# Fitting a helical minibinder to a ferredoxin subunit

An arginine sits on one of the target's strands, a long, charged side chain between an isoleucine and a leucine, with a short helix nearby. This is the site we are looking at on the ferredoxin subunit of vanillate O-demethylase from Pseudomonadota, possibly one domain of the full protein. All the structures and outcomes here are computed, and none comes from an experiment.

Target sequence: MHTPAPAAALPATEQAFELVLARSQIRLPVEPGESMADVLQLAGIAIDTLCEQGVCGTCATRWLAGAPDHRDSCLSAEEQATHVAVCCARSHGPTLTLDL

Starting binder, 93 residues: DDIKDLFEILFDSDDIEVQLEAIAILIEILKKMGSERYKKLLKILKLMYRLLKEMEEADDGDDDDDGNRRSLLAIIKGLRRKARREYRKIIRN

Predicted starting complex, target first:
């Protein structure tokens, strides 16, 4: 039995990360328990949302840099190469850059 | 009533350092209260704090930083309006 490192086995401790908005260079913190969509909407950044469950694709937003943690069920692998569902996705890295 | 005074300072001051000080105290007070009623307001205040700090850091930059500063100010202004609205909801209940 190979037990992964305890912190790696429990994503419930989801790491905070920063969204970088490429067009403004503004950094927005995304805390555990917040979605990217939540933070973007709070900051007044226009995004489209419908289901907010990662199943409809309405919140797909182009990403430019980083390592997205895709959690949606609506984007193909090819779409995920350029877009991220901001209503449900997170980031494997400390930053994720969006084309906003 | 201390909370009310701090929010008035936050809402009416144009001085970044005054705003930062008021927000830091408000965050600590609201965290100690631990009420779910303040959860959204705390999110707004924390984001405002981070963006005000980000704006301070950018002020060391070149002329190109004027666009970043304007964008930050616009977001902060909207957050202040949202904070005022959330606070008014709380005190009415």

The arginine is the target's R27, on a strand running from Q25 to P29, and the helix carries V39, L42 and A43. The binder faces both with its third and fourth helices. Swaps are always in the binder, and each variant is compared with the baseline, the best design so far.

## Variant 1

Swapping E to R at position 54 and N to Q at position 68 is predicted to be detrimental to binding. R54 keeps the hydrogen bond to the target's R27 backbone and pairs with E18, but stops packing on I26. Q68 loses the backbone bond to the target's S24 and only grazes Q25. New salt bridges form elsewhere, but the binder's E57 lets go of R27 and its L72 leaves I26, so the looser hold on the strand may be the cost.

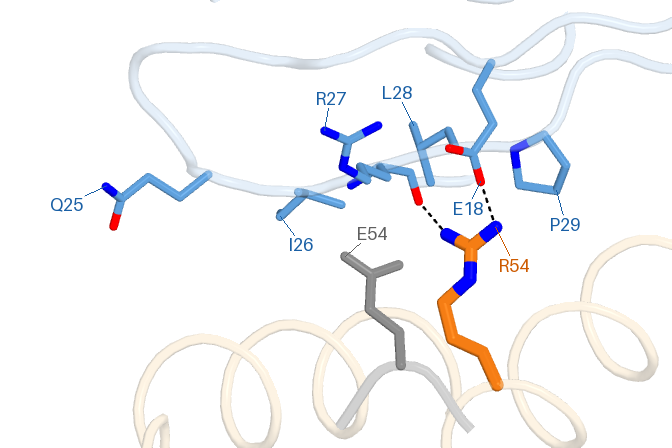
E to R at position 54 near the target's E18, I26 and R27, with the old side chain gray, the new one orange and target residues blue. Here and below, any dashes link polar atoms that lie close in one sampled model; the discussion ignores those that don't recur across predictions.

## Variant 2

With R to E at position 50 and L to S at position 51, the binder may well bind far less tightly in the model. No reliable pose emerges. In the baseline, these third-helix residues rest on the target's P29 and L28 respectively. Serine is probably too small and polar to cover L28, and glutamate brings negative charge toward the target's E18 and E31.

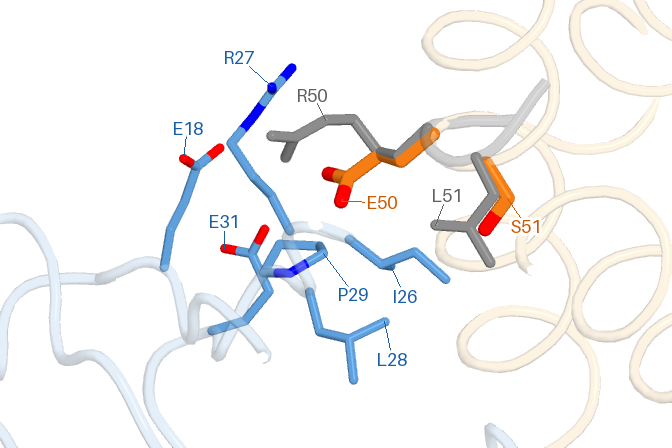
R to E at position 50 and L to S at position 51, overlaid on the baseline's pose beside the target's E18, L28, P29 and E31.

## Variant 3

K to R at position 46 with N to R at position 68 looks like an improvement in predicted binding, and becomes the baseline. Position 46 has no stable target contact before or after. R68, on the fourth helix, trades the S24 backbone bond for one to the target's Q25 and also packs against that residue. Its reach may help despite the like charge of nearby R27, though the swaps are not tested separately.

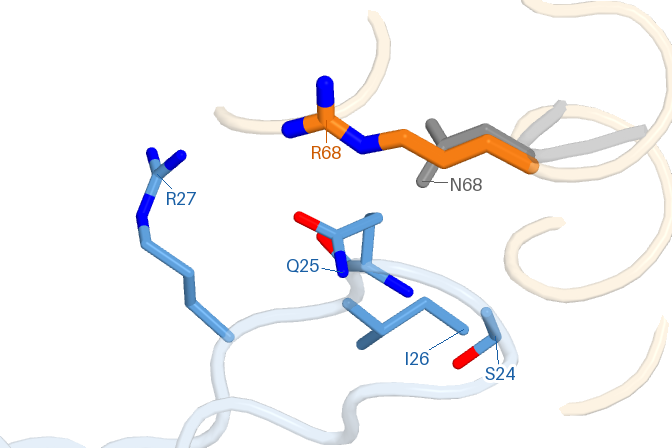
N to R at position 68, with the target's S24, Q25 and R27.

## Variant 4

L to V at position 47, L to M at position 51 and E to D at position 54 together seem to diminish predicted affinity. M51 still meets the target's L28, but V47 holds only L42, giving up P29. D54 loses I26 and the backbone bond, and scarcely reaches R27. The binder's R50 and E57 also lose salt bridges to E31 and R27. The shortened side chains probably cannot span the gap.

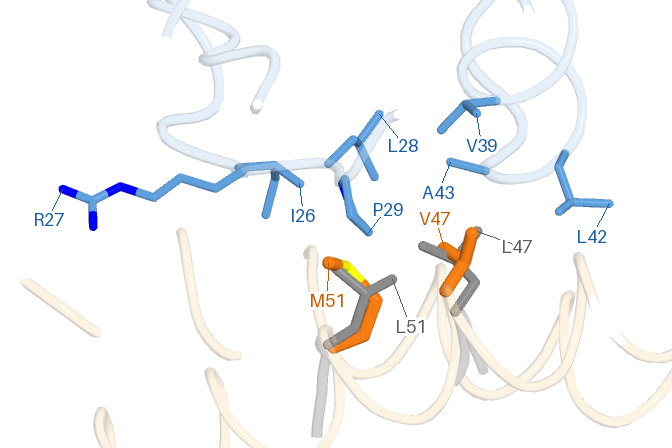
L to V at position 47 and L to M at position 51, near the target's L28, P29 and L42.

## Variant 5

Per the model, L to V at position 79 with K to F at position 82 probably impairs recognition severely. The binder has no dependable placement. In the baseline, L79 packs on the target's L42 while K82 hydrogen-bonds to its backbone. Valine has less reach and phenylalanine cannot donate that bond, so both holds may be compromised.

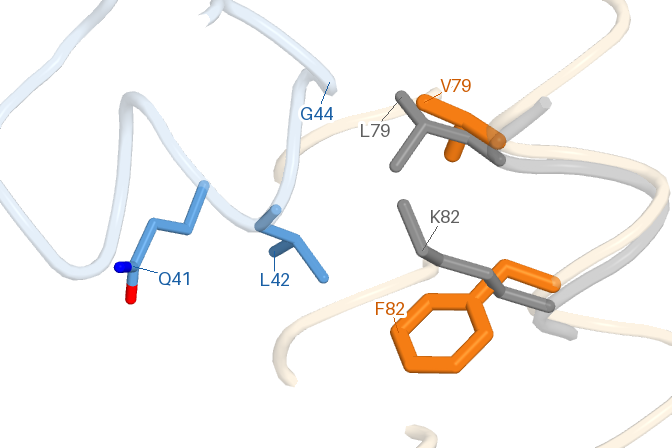
L to V at position 79 and K to F at position 82, overlaid on the baseline's pose near the target's Q41 and L42.

## Variant 6

The combination of K to R at position 40, R to Y at position 50 and I to A at position 75 is predicted to benefit binding, and is carried forward. Position 40, previously without a lasting contact, now pairs with the target's D38. Y50 gives up salt bridges to E18 and E31 but stays on P29, a natural partner for an aromatic ring. A75 nearly loses touch with the target's A43. Meanwhile the binder's K43 gains E34 and D38, and its L47 reaches V39. The third helix may be seating better, but no one swap can take the credit.

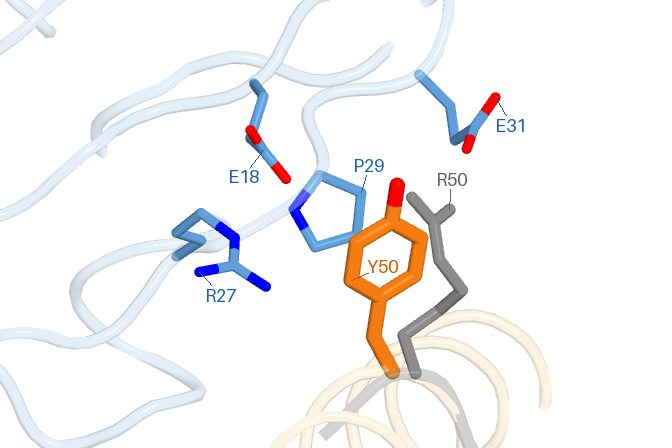
R to Y at position 50, with the target's E18, P29 and E31.

## Variant 7

Taken together, Y to L at position 50 and L to S at position 51 may well leave the binder far weaker in the model. The pose becomes uncertain. The ring on the target's P29 and the leucine on L28 are both gone, which presumably strips much of the cover from the strand. Serine at 51 has now fared badly with different partners at 50.

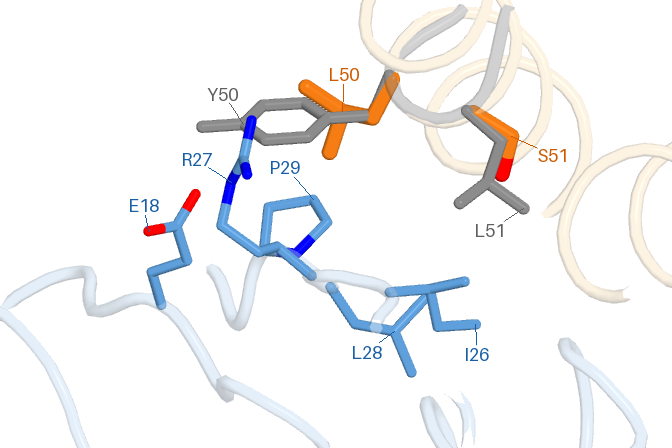
Y to L at position 50 and L to S at position 51, overlaid on the baseline's pose by the target's L28 and P29.

## Variant 8

L to V at position 79 with K to I at position 82 looks, honestly, like a big step backward in predicted binding. V79 only brushes the target's L42 and A43, and I82 packs on L42 without lysine's backbone bond. The binder's salt bridges to D38 and its L51 contact with L28 also disappear. Loosening the hold on L42 may unsettle the wider interface.

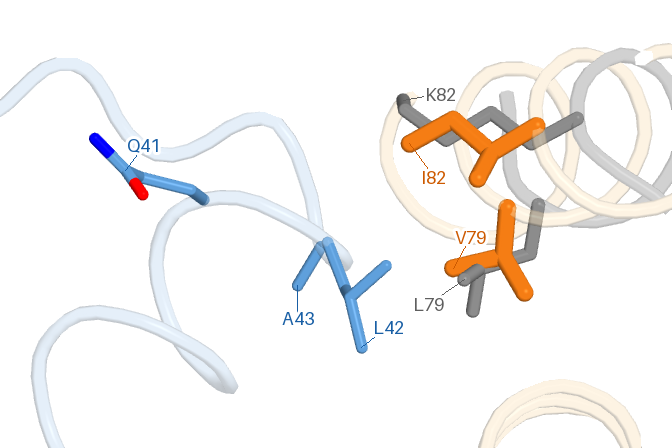
L to V at position 79 and K to I at position 82, near the target's L42 and A43.

## Variant 9

I to L at position 44 with R to I at position 68 seems to lower predicted affinity. L44 packs on the target's L42, which isoleucine only grazed, but the binder's L47 loses V39. I68 still lies against Q25 and removes the like charge near R27, yet cannot bond to the backbone. That bond may be worth more than the relief from repulsion.

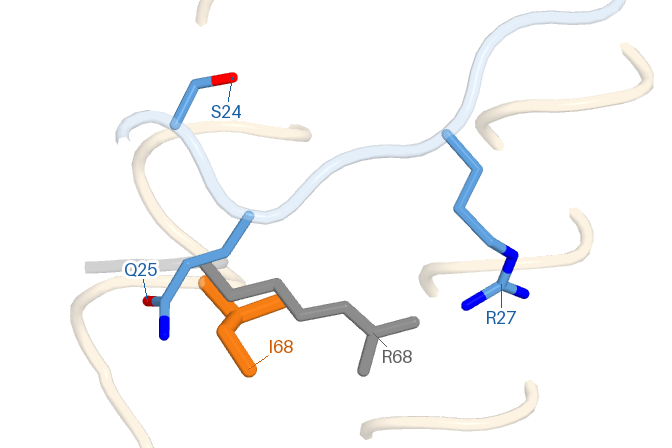
R to I at position 68, with the target's S24, Q25 and R27.

## Variant 10

In the model, L to Q at position 72 with L to F at position 79 probably harms recognition badly. Locally little is lost: Q72 stays on the target's I26, and F79 touches A43 as well as L42. However, the binder's L51 leaves L28 and its E57 leaves R27. The larger ring may prop the helices away from the strand, and glutamine is a poor chemical match for I26.

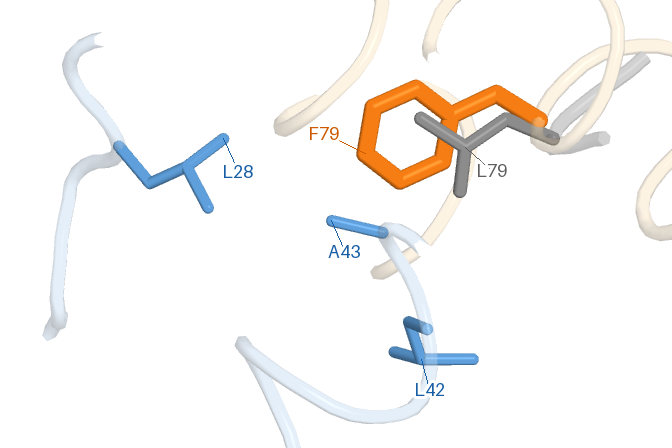
L to F at position 79, near the target's L28, L42 and A43.

## Variant 11

Swapping Y to L at position 50 and L to M at position 72 is predicted to be highly detrimental. The model cannot settle on a pose. The old side chains pack on the target's P29 and I26 respectively, and both replacements are hydrophobic, so shape probably matters too. Leucine at 50 fares badly here even with L51 intact, though M72 may share the blame.

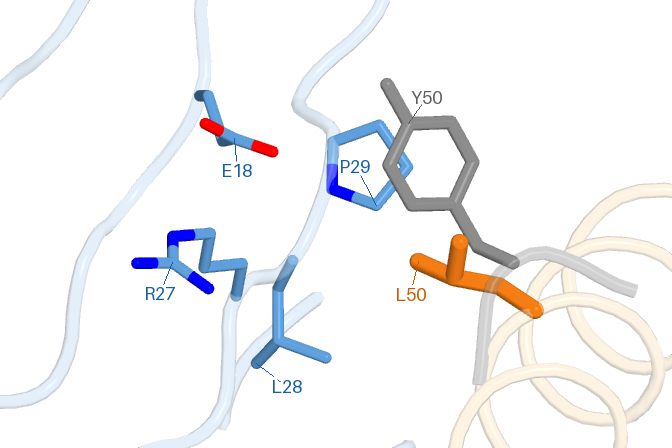
Y to L at position 50, with the target's R27, L28 and P29.

## Variant 12

The variant with D to E at position 5 and M to L at position 55 may well bind as tightly as the baseline, by prediction. Neither position, on the first and third helices respectively, holds a target contact before or after these conservative swaps. The baseline stays.

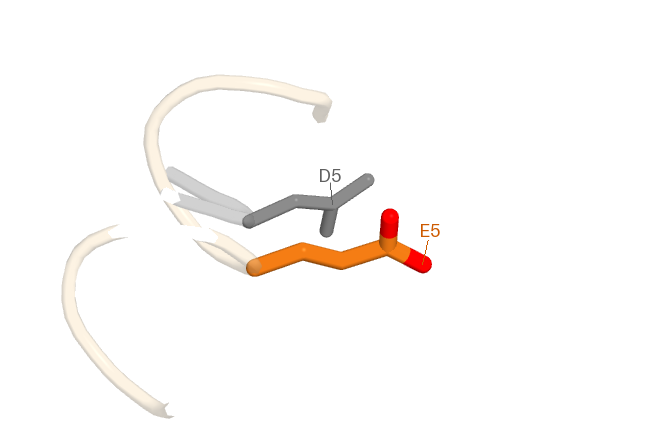
D to E at position 5, with no target residue near enough to draw.

## Variant 13

S to E at position 71 with K to M at position 82 looks like a step backward in modelled binding. E71 and M82 still pack on the target's S24 and L42 respectively, but each loses its backbone hydrogen bond, and the binder's R40 parts from D38. Unlike serine and lysine, neither new side chain normally donates a hydrogen bond, which may explain the drop.

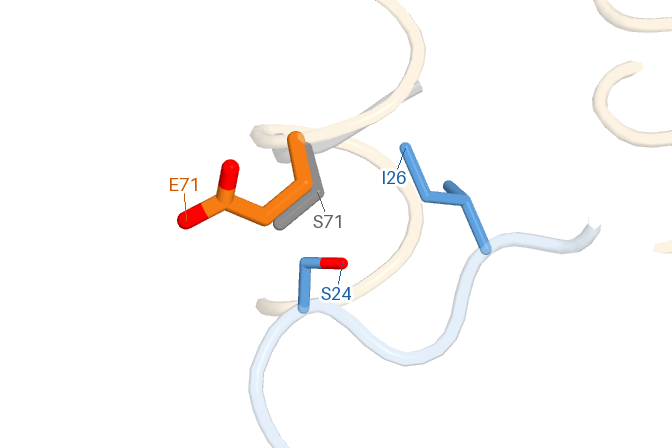
S to E at position 71, beside the target's S24 and I26.

## Variant 14

I to N at position 44, E to D at position 54 and L to F at position 72 seem to cut predicted affinity sharply. There is no trustworthy pose to inspect. Judging from the baseline, asparagine puts a polar group near the target's L42, aspartate may fall short of the R27 backbone, and phenylalanine may crowd I26. Their effects cannot be separated.

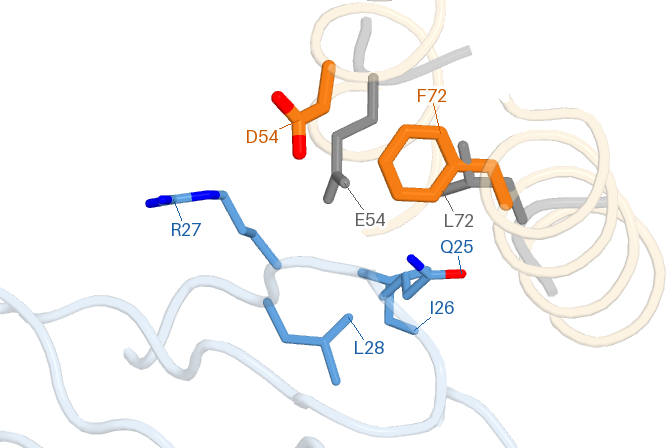
E to D at position 54 and L to F at position 72, near the target's I26 and R27.

## Variant 15

Per the model, Y to V at position 50 with E to W at position 54 probably impairs recognition greatly. V50 keeps the target's P29 and W54 packs on R27, but the backbone bond there is gone. Although the binder's R46 gains E31, its E57 loses R27, R68 loses its bond to Q25, and S71 stops packing on S24. The bulky indole may be pushing the binder off the strand.

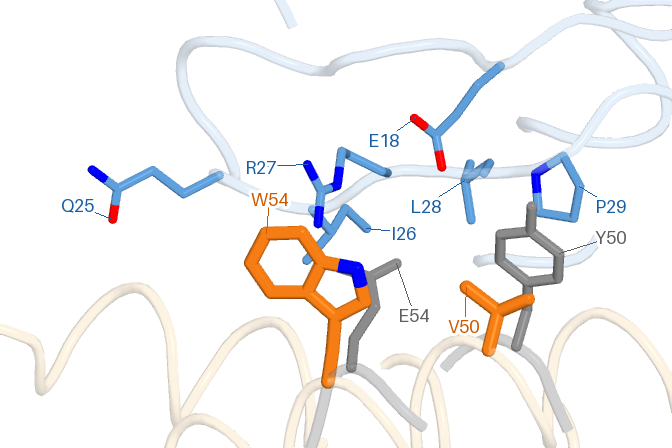
Y to V at position 50 and E to W at position 54, with the target's R27 and P29.

## Variant 16

E to R at position 54 with L to F at position 79 is expected to be very damaging to binding. No convincing pose is found. Arginine brings positive charge beside the target's R27, and phenylalanine adds bulk at L42. Each has already appeared in a poorer variant, but never alone.

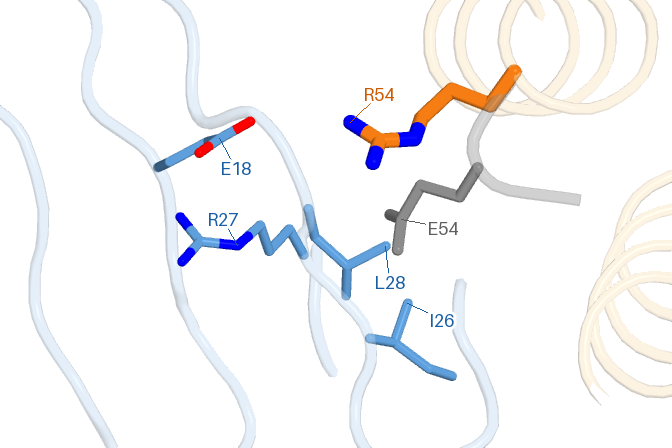
E to R at position 54, near the target's E18 and R27.

## Variant 17

With K to L at position 43 and E to Q at position 54, the binder may well bind more tightly in the model, and this becomes the baseline. L43 gives up the salt bridge to the target's D38, stays on E34 and adds L42. Q54 keeps both the packing and the backbone bond at R27, with glutamate's length but no charge. The binder's L51 gains I26, while R40 also loses D38. Fuller hydrophobic packing appears to outweigh those salt bridges.

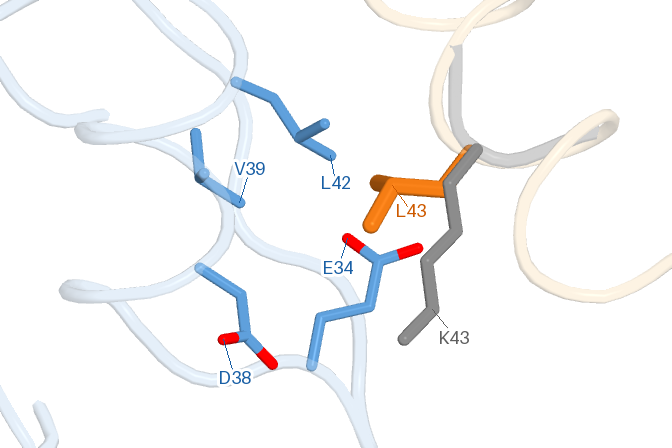
K to L at position 43, with the target's E34, D38 and L42.

## Variant 18

Q to Y at position 54 with R to Y at position 68 looks like a large step backward in predicted binding. Y54 hardly meets the target's R27, and Y68 packs on Q25, but both backbone bonds are lost. The binder's Y50 also leaves L28, and L51 leaves I26. Rigid rings probably cannot aim their polar groups as the flexible side chains do.

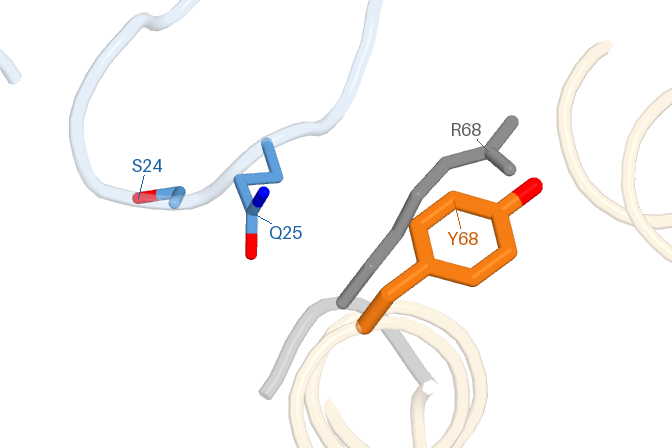
R to Y at position 68, beside the target's S24 and Q25.

## The final design

The best design is variant 17, which includes the swaps from variants 3 and 6. Its predicted binding is far better than the starting binder's, and the model is confident in its interface.

Final sequence: DDIKDLFEILFDSDDIEVQLEAIAILIEILKKMGSERYKRLLLILRLMYYLLKQMEEADDGDDDDDGRRRSLLAAIKGLRRKARREYRKIIRN

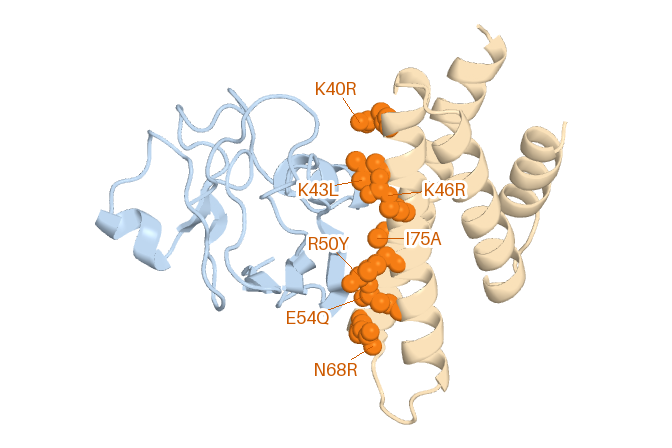
The whole final complex, with the target pale blue, the binder pale orange and side chains that differ from the start as orange spheres.

## What this target wants

The predictions favor hydrophobic cover across both strand and helix. The binder's L43, I44, L47 and L79 gather around the target's L42, with L47 also reaching P29 and V39. L51 covers I26 and L28, and L72 joins it on I26. Tyrosine suits position 50, lying over R27 to P29 and hydrogen-bonding to E18.

Around that patch, they favor side chains that can bond to the target's backbone: the binder's Q54 to R27, R68 to Q25, S71 to S24 and K82 to L42. Salt bridges seem more negotiable. The binder's R46 ends up paired with E34, but the bridges to D38 are shed in an improving variant.

The predictions disfavor serine at 51, leucine or valine at 50, and valine or phenylalanine at 79. They also go against aspartate, arginine or large rings at 54, replacing L72, and giving up the backbone bonds at 68, 71 and 82. Since every variant combines swaps, these preferences are inferences from the pattern across the run.